# A nanobody against a Hyphomicrobiales thioesterase domain-containing protein

The starting design is a 122-residue nanobody that sits on its target, a thioesterase domain-containing protein from Hyphomicrobiales, mainly through CDR2 and CDR3. Nothing here is assayed: all structures and effects on binding are model predictions.

Target: MSTHSFPVRIYYEDTDFSGYVYHAAYLKFFERGRTEFLRDLGIHHFKLIEDGVAFAVRKMEIDFLGAAKIDDLLTVETKVAEATPVRLVLDQTIMREETVLTKARVLVVAIKTSGGPVRLPAGLRALLQGES

Starting nanobody: QVQLVESGGGLVQAGGSLRLSCAASGLTVSDNTMGWFRQAPGKEREFVAAIFRGGATNYADSVKGRFTISRDNSKNTQYLQMNSLKPEDTAVYYCAATKKNFTIEAEEYDYWGQGTQVTVSS

A model of the two together, with the target as the first chain:
Amino acid sequence: MSTHSFPVRIYYEDTDFSGYVYHAAYLKFFERGRTEFLRDLGIHHFKLIEDGVAFAVRKMEIDFLGAAKIDDLLTVETKVAEATPVRLVLDQTIMREETVLTKARVLVVAIKTSGGPVRLPAGLRALLQGES
Amino acid sequence: QVQLVESGGGLVQAGGSLRLSCAASGLTVSDNTMGWFRQAPGKEREFVAAIFRGGATNYADSVKGRFTISRDNSKNTQYLQMNSLKPEDTAVYYCAATKKNFTIEAEEYDYWGQGTQVTVSS
């Protein structure tokens, strides 16, 4: 139910010669949003790696709806659409104030750092789906 | 050689509070998933709360908002603060530990305490 929010300021490095944010930069903003969402739940990428597990993005679907420019302050919103033993689906939105600029649906899987898939534990799924 | 020793149980009236402690030896609480389970007479053992490696916590729906799990690494002890207690919270409460992370299934916990009785009178 709850939606996580993470602020991103647009810097010169995020733009291309048109003066607008280059479309590939939004993927980085989405990644930062996902990382901070997990961090707020107590889930840290580096600790997962110590346990031999990593999250990998399997698929992203992205709609580019509006442009951002230098000095814009954007909000990356993240919420869980689905968490099963085999996959995590996140819905993410990048907004300037109340205007939606970019939407993504992100399919995440857990993998062993040694190779091969790993199932999402029940406690991890519970944290992702409904914790305060 | 691992020991988990619960304390702090007892009799309390509905609406009251208790704090359970689980002192650990032979393992480090911050290196393990630490959990609380409870078993009422004639019922199966049920999950109450866990604090995972890394500090994330999880609660059964029946206790969410009333119970708080925590740990004190300097004392190698985990705690369960139980507020707004109800008669249905009456059970033996067990401290449990495992190296597995993010688990809330009793079958995946390797070490168990002896249990402490909590009785909530109406």

Numbering is sequential along each chain, not an antibody scheme. In CDR3, Phe102 packs against target Ile43, Leu48, Pro121, Leu124 and Leu127 and forms a backbone hydrogen bond with Gly123, while Ile104 rests on target Ala122 and Gly123. In CDR2, Phe52 lies against target Gly123 and Leu127, and Ala56 against Gly42 and Leu127. Salt bridges join binder Arg53 to target Asp51 and framework Lys64 to target Glu131.

Each candidate is built from, and compared with, the incumbent, the best design so far.

## Y59H and T103I

Predicted affinity rises sharply with Y59H and T103I, making this candidate the incumbent. Neither old residue has a steady contact. His59 in CDR2 hydrogen-bonds through backbone and side chain to the backbone of target Ser132, and Ile103 brushes target Pro121, though binder Ala56 leaves Gly42. The new hydrogen bonds plausibly help, but neither mutation is isolated.

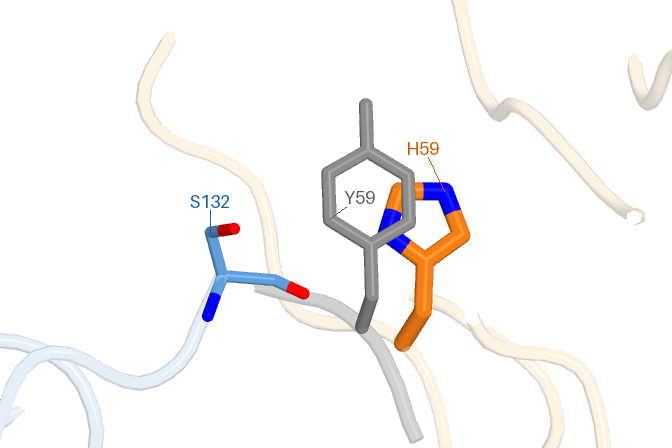
Y59H beside target Ser132, with the old side chain gray, the new one orange and target residues blue. In every panel, a dashed line is a polar contact in that particular model; the text goes by what most predictions agree on, which may be fewer bonds.

## N101G and F102R

For N101G with F102R, the predicted effect is strongly negative. The candidate cannot be placed with confidence. Glycine removes a side chain that grazes target Asp51 and Pro121, while arginine puts a charge into Phe102's hydrophobic patch, probably the greater cost.

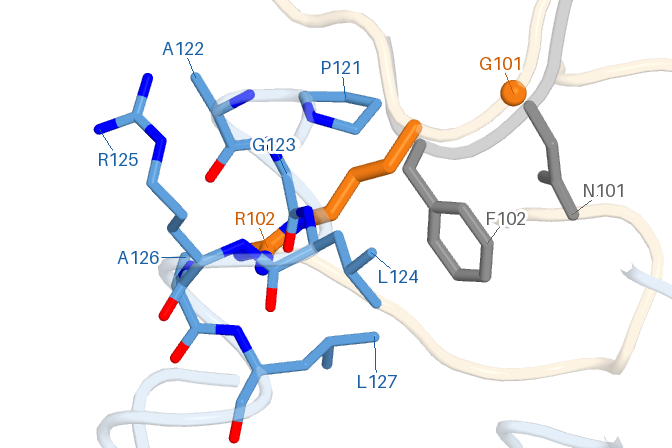
F102R and N101G, overlaid on the earlier pose, near target Pro121 to Leu127.

## I103L and I104V

I103L and I104V make predicted affinity fall steeply. No reliable pose emerges. The original isoleucines brush target Pro121 and pack on Ala122, respectively, and these modest contacts do not explain so large a loss from conservative mutations.

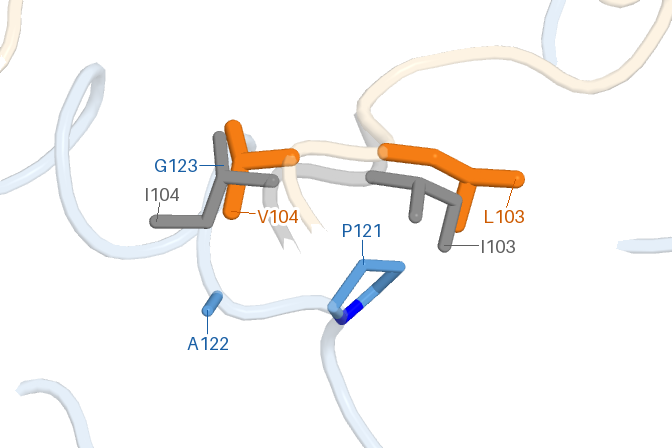
I104V and I103L near target Pro121, Ala122 and Gly123.

## N101H and I104T

The predicted effect of N101H and I104T is negative. His101 adds a faint contact with target Leu48 to those with Asp51 and Pro121. Thr104 only skims target Ala122 and Gly123, where isoleucine packs on Ala122; a hydroxyl may suit this nonpolar surface poorly.

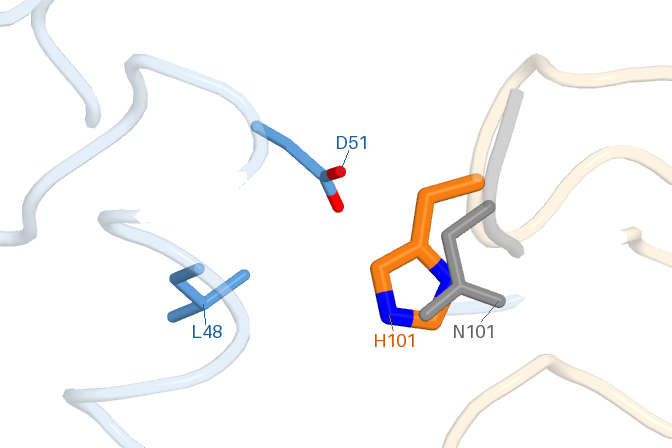
N101H near target Leu48 and Asp51.

## A56D and I103N

With A56D and I103N, predicted affinity falls a long way. The binding mode becomes uncertain. Ala56 packs on target Leu127 and Ile103 grazes Pro121, so both mutations bring polar groups to nonpolar partners, likely at a cost in shed water.

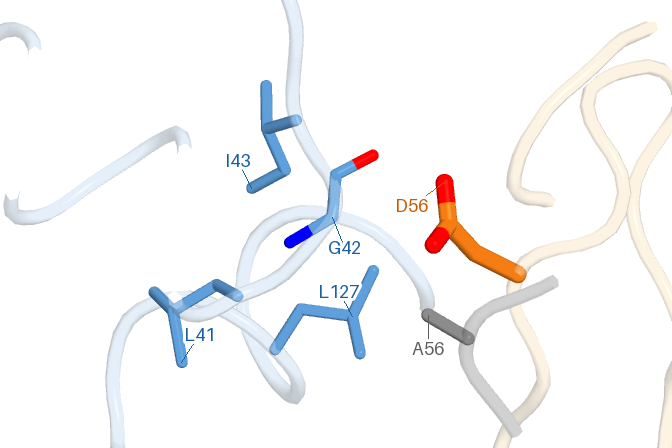
A56D near target Leu41, Gly42, Ile43 and Leu127.

## F102Y and I103N

Predicted affinity falls with F102Y and I103N. Tyr102 keeps the backbone hydrogen bond but trades packing on target Ile43 and Gly123 for Leu48. Asn103 still grazes target Pro121. Since I103N permits a pose here, A56D becomes the likelier cause of the previous candidate's uncertain placement.

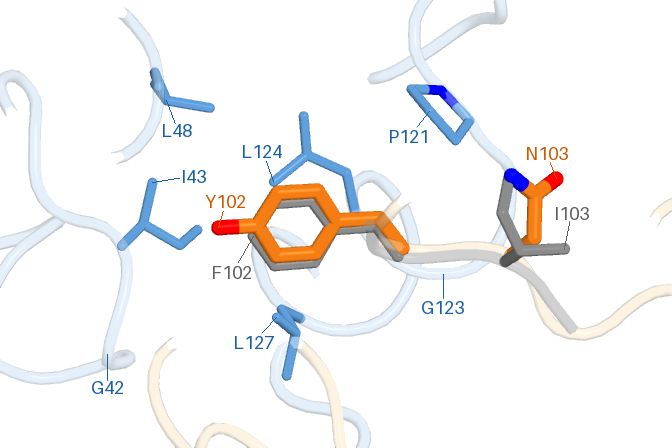
F102Y and I103N near target Ile43, Leu48, Pro121 and Leu127.

## R53K and I104V

R53K and I104V have a positive predicted effect, and both carry forward. Lys53 preserves the salt bridge to target Asp51, while the smaller Val104 only skims Ala122 and Gly123. The contacts do not explain the gain. Valine's acceptance here casts suspicion on Leu103, or the pairing, in the I103L candidate.

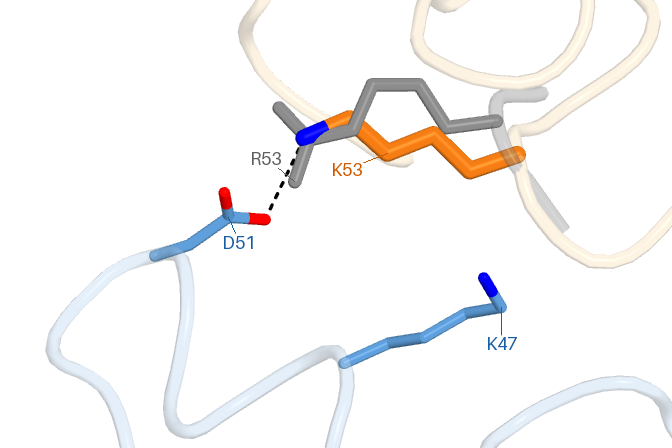
R53K near target Lys47 and Asp51.

## F52Y and K53R

Combining F52Y with the reversion K53R makes predicted affinity fall. The Asp51 salt bridge persists, but Tyr52 packs on target Leu127 without reaching Gly123, and His59 loses its side-chain bond to Ser132. Binder Ala56, Asn58 and Lys64 gain packing on target Gly42, Leu127 and Glu131, respectively, apparently too little to compensate.

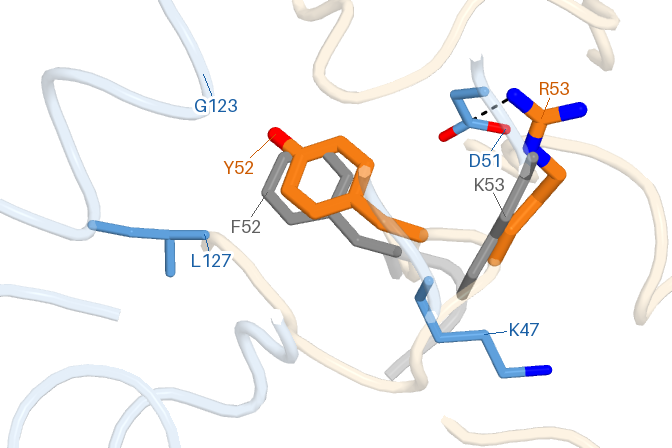
F52Y and K53R near target Lys47, Asp51, Gly123 and Leu127.

## K53I and G54L

The predicted effect of K53I and G54L is heavily negative. Leu54 packs on target Gly42 and His44, which glycine only grazes, but Ile53 has no lasting contact. Losing the salt bridge to target Asp51 is a likely cause, though leucine's bulk may contribute.

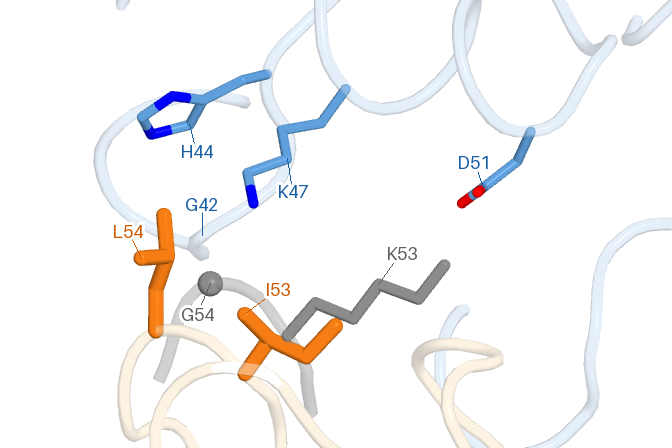
G54L and K53I near target Gly42, His44, Lys47 and Asp51.

## T57V and N101F

Predicted affinity falls markedly under T57V and N101F. No dependable pose is found. In the incumbent, Thr57 in CDR2 lightly touches target Leu127, Glu131 and Ser132, and Asn101 lies by Asp51. A large nonpolar ring may fit badly beside that carboxylate.

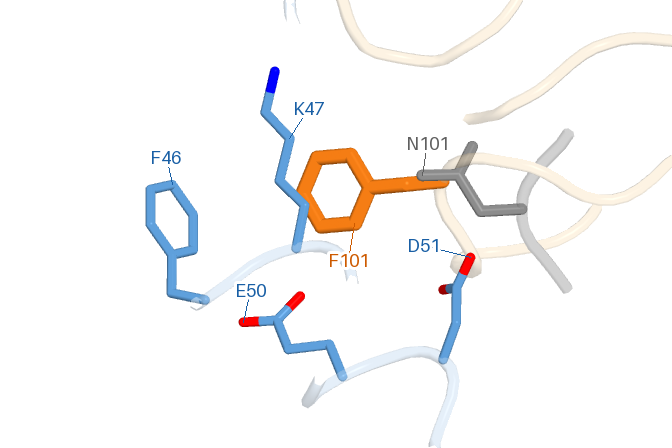
N101F near target Phe46, Lys47, Glu50 and Asp51.

## F52T and K53Y

F52T and K53Y give a large negative predicted effect. The model cannot settle on a placement. The mutations remove both the ring against target Gly123 and Leu127 and the charge paired with Asp51, and either loss could matter.

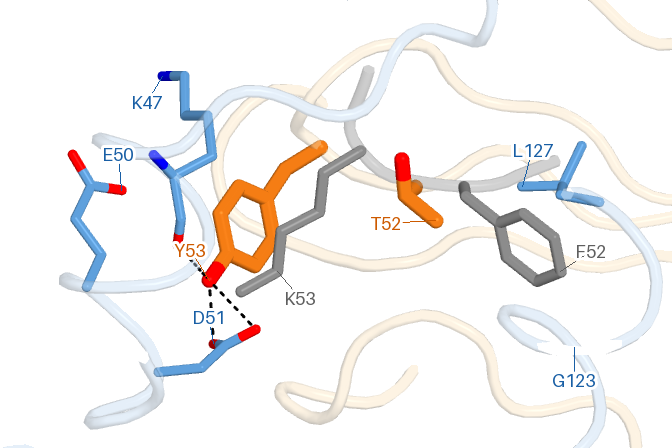
K53Y and F52T near target Lys47, Asp51, Gly123 and Leu127.

## G54A and N101D

With G54A and N101D, predicted affinity rises, and the candidate becomes the incumbent. Alanine's methyl group turns glancing contacts with target Gly42 and Lys47 into packing. Asp101 brings a like charge close to target Asp51, normally unfavorable, so Ala54 is the more plausible contributor, though it is not tested alone.

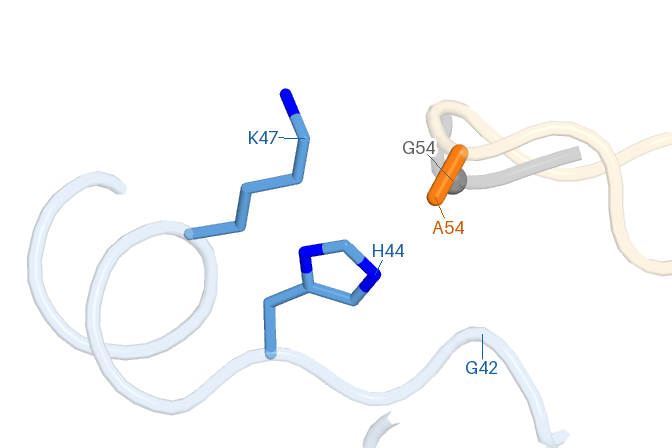
G54A near target Gly42, His44 and Lys47.

## T57V and D101E

The predicted effect is negative for T57V with D101E. Val57 packs on target Ser132 but gives up threonine's light contacts with Leu127 and Glu131. Glu101 merely grazes target Asp51 and Pro121, easing the like-charge approach there. However, binder Asp61 now nears target Glu131, a possible new repulsion.

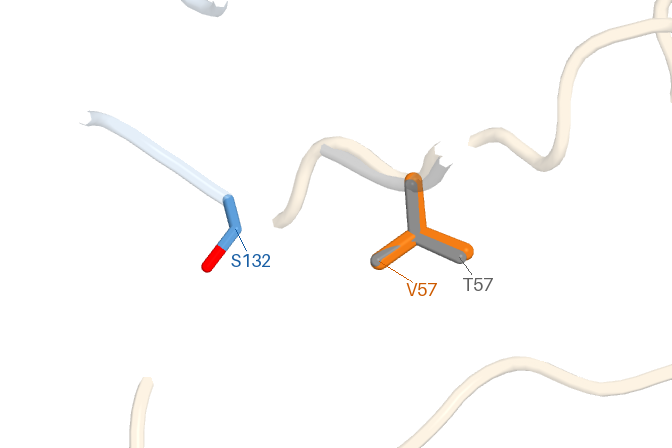
T57V beside target Ser132.

## D101G and V104A

D101G and V104A cause a steep fall in predicted affinity. The pose is no longer trustworthy. Removing the charge near target Asp51 and trimming a light contact with Ala122 and Gly123 hardly explain this; glycine may loosen the loop presenting Phe102.

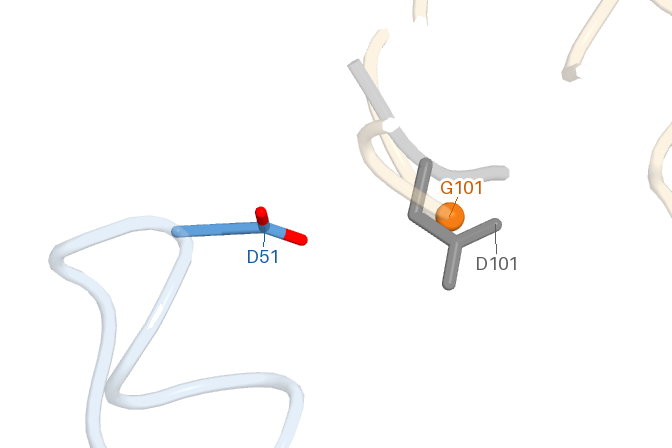
D101G near target Asp51.

## A54D and T57M

Predicted affinity falls far with A54D and T57M. Asp54 leaves target Gly42 but gains a hydrogen bond to His44 and a salt bridge with Lys47. Met57 only brushes target Leu127 and Ser132, and His59 loses its hydrogen bonds to Ser132. That loss may outweigh the attractive new charge pair.

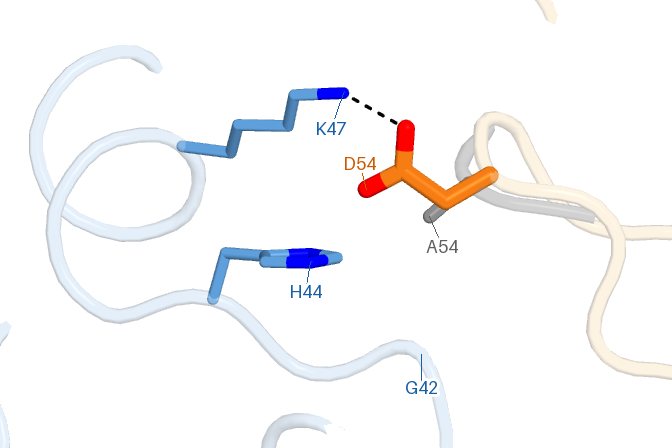
A54D near target Gly42, His44 and Lys47.

## A56V and F102Y

For A56V and F102Y, the predicted effect is strongly negative. Val56 adds packing on target Gly42 while keeping Leu127, and Tyr102 retains all of phenylalanine's contacts. These leave the loss unexplained, although a buried hydroxyl would fit both Tyr102 candidates, and valine could crowd its site.

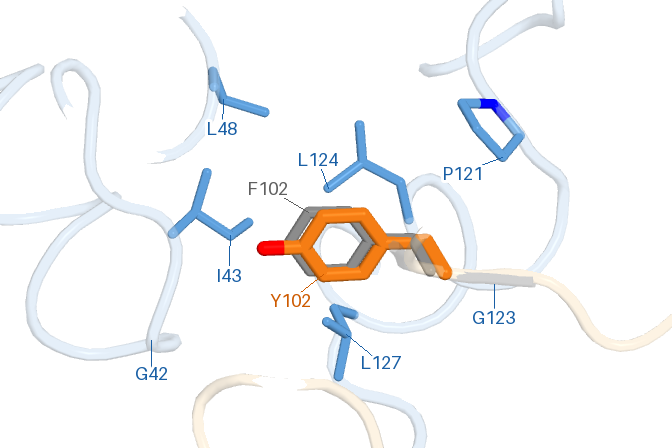
F102Y near target Ile43, Leu48, Pro121, Leu124 and Leu127.

## F52V and D101Y

F52V with D101Y makes predicted affinity fall sharply. There is no convincing placement. Valine probably cannot cover target Gly123 and Leu127 as Phe52 does, and tyrosine again puts a large ring near target Asp51.

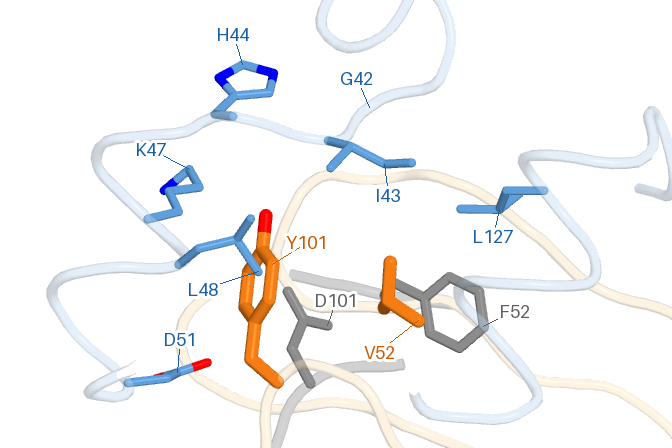
D101Y and F52V, overlaid on the earlier pose, near target Lys47, Leu48, Asp51 and Leu127.

## A56D and E105T

A large negative predicted effect follows A56D and E105T. The pose is again unresolved. Glu105 in CDR3 only skims target Ala122, whereas Ala56 packs on Leu127. Both Asp56 candidates lack a reliable pose, suggesting that this spot resists a carboxylate.

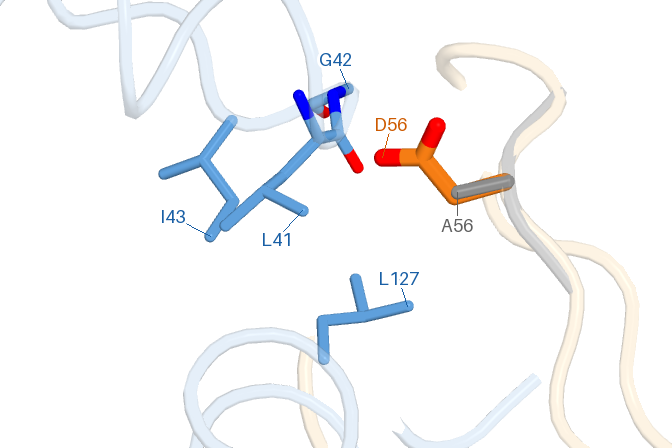
A56D, overlaid on the earlier pose, near target Leu41, Gly42, Ile43 and Leu127.

## The final design

The best design carries R53K, G54A, Y59H, N101D, T103I and I104V. Its predicted affinity is far above the starting design's, and its interface is modelled with confidence.

Final nanobody: QVQLVESGGGLVQAGGSLRLSCAASGLTVSDNTMGWFRQAPGKEREFVAAIFKAGATNHADSVKGRFTISRDNSKNTQYLQMNSLKPEDTAVYYCAATKKDFIVEAEEYDYWGQGTQVTVSS

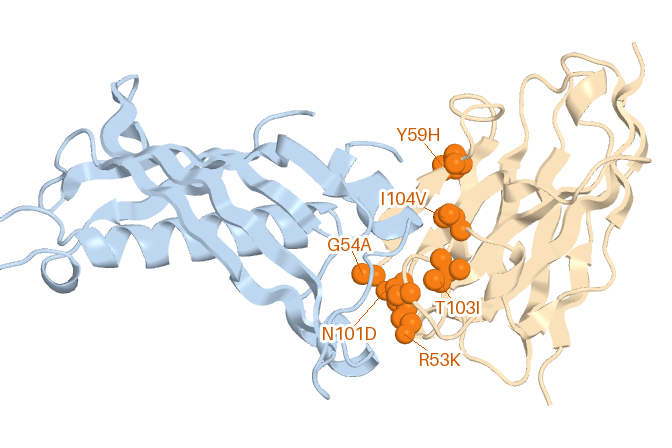
The final complex, with the target pale blue, the binder pale orange and side chains that differ from the start as orange spheres.

## What this target wants

The predictions favor a hydrophobic core with polar anchors at its edges, though paired mutations make each preference an inference. Binder Phe102 covers target Ile43, Pro121, Leu124 and Leu127 and bonds to the Gly123 backbone, while Phe52 lies against the same helix at Gly123 and Leu127. Every candidate replacing either ring fares worse, even with tyrosine.

Around them, the predictions favor a positive charge at binder position 53 for target Asp51, with lysine in the best design, and His59 hydrogen-bonded to target Ser132. Small alanines suit position 54, against target Gly42 and Lys47, and position 56, against Leu127. Thr57, Ile103 and Val104 are worth retaining despite their light contacts.

The models disfavor charge at binder positions 56 and 102, side chains larger than alanine at 54, and glycine or rings at 101, where asparagine and aspartate are tolerated. Added contacts alone do not ensure higher predicted affinity, particularly when the Asp51 or Ser132 anchor is weakened.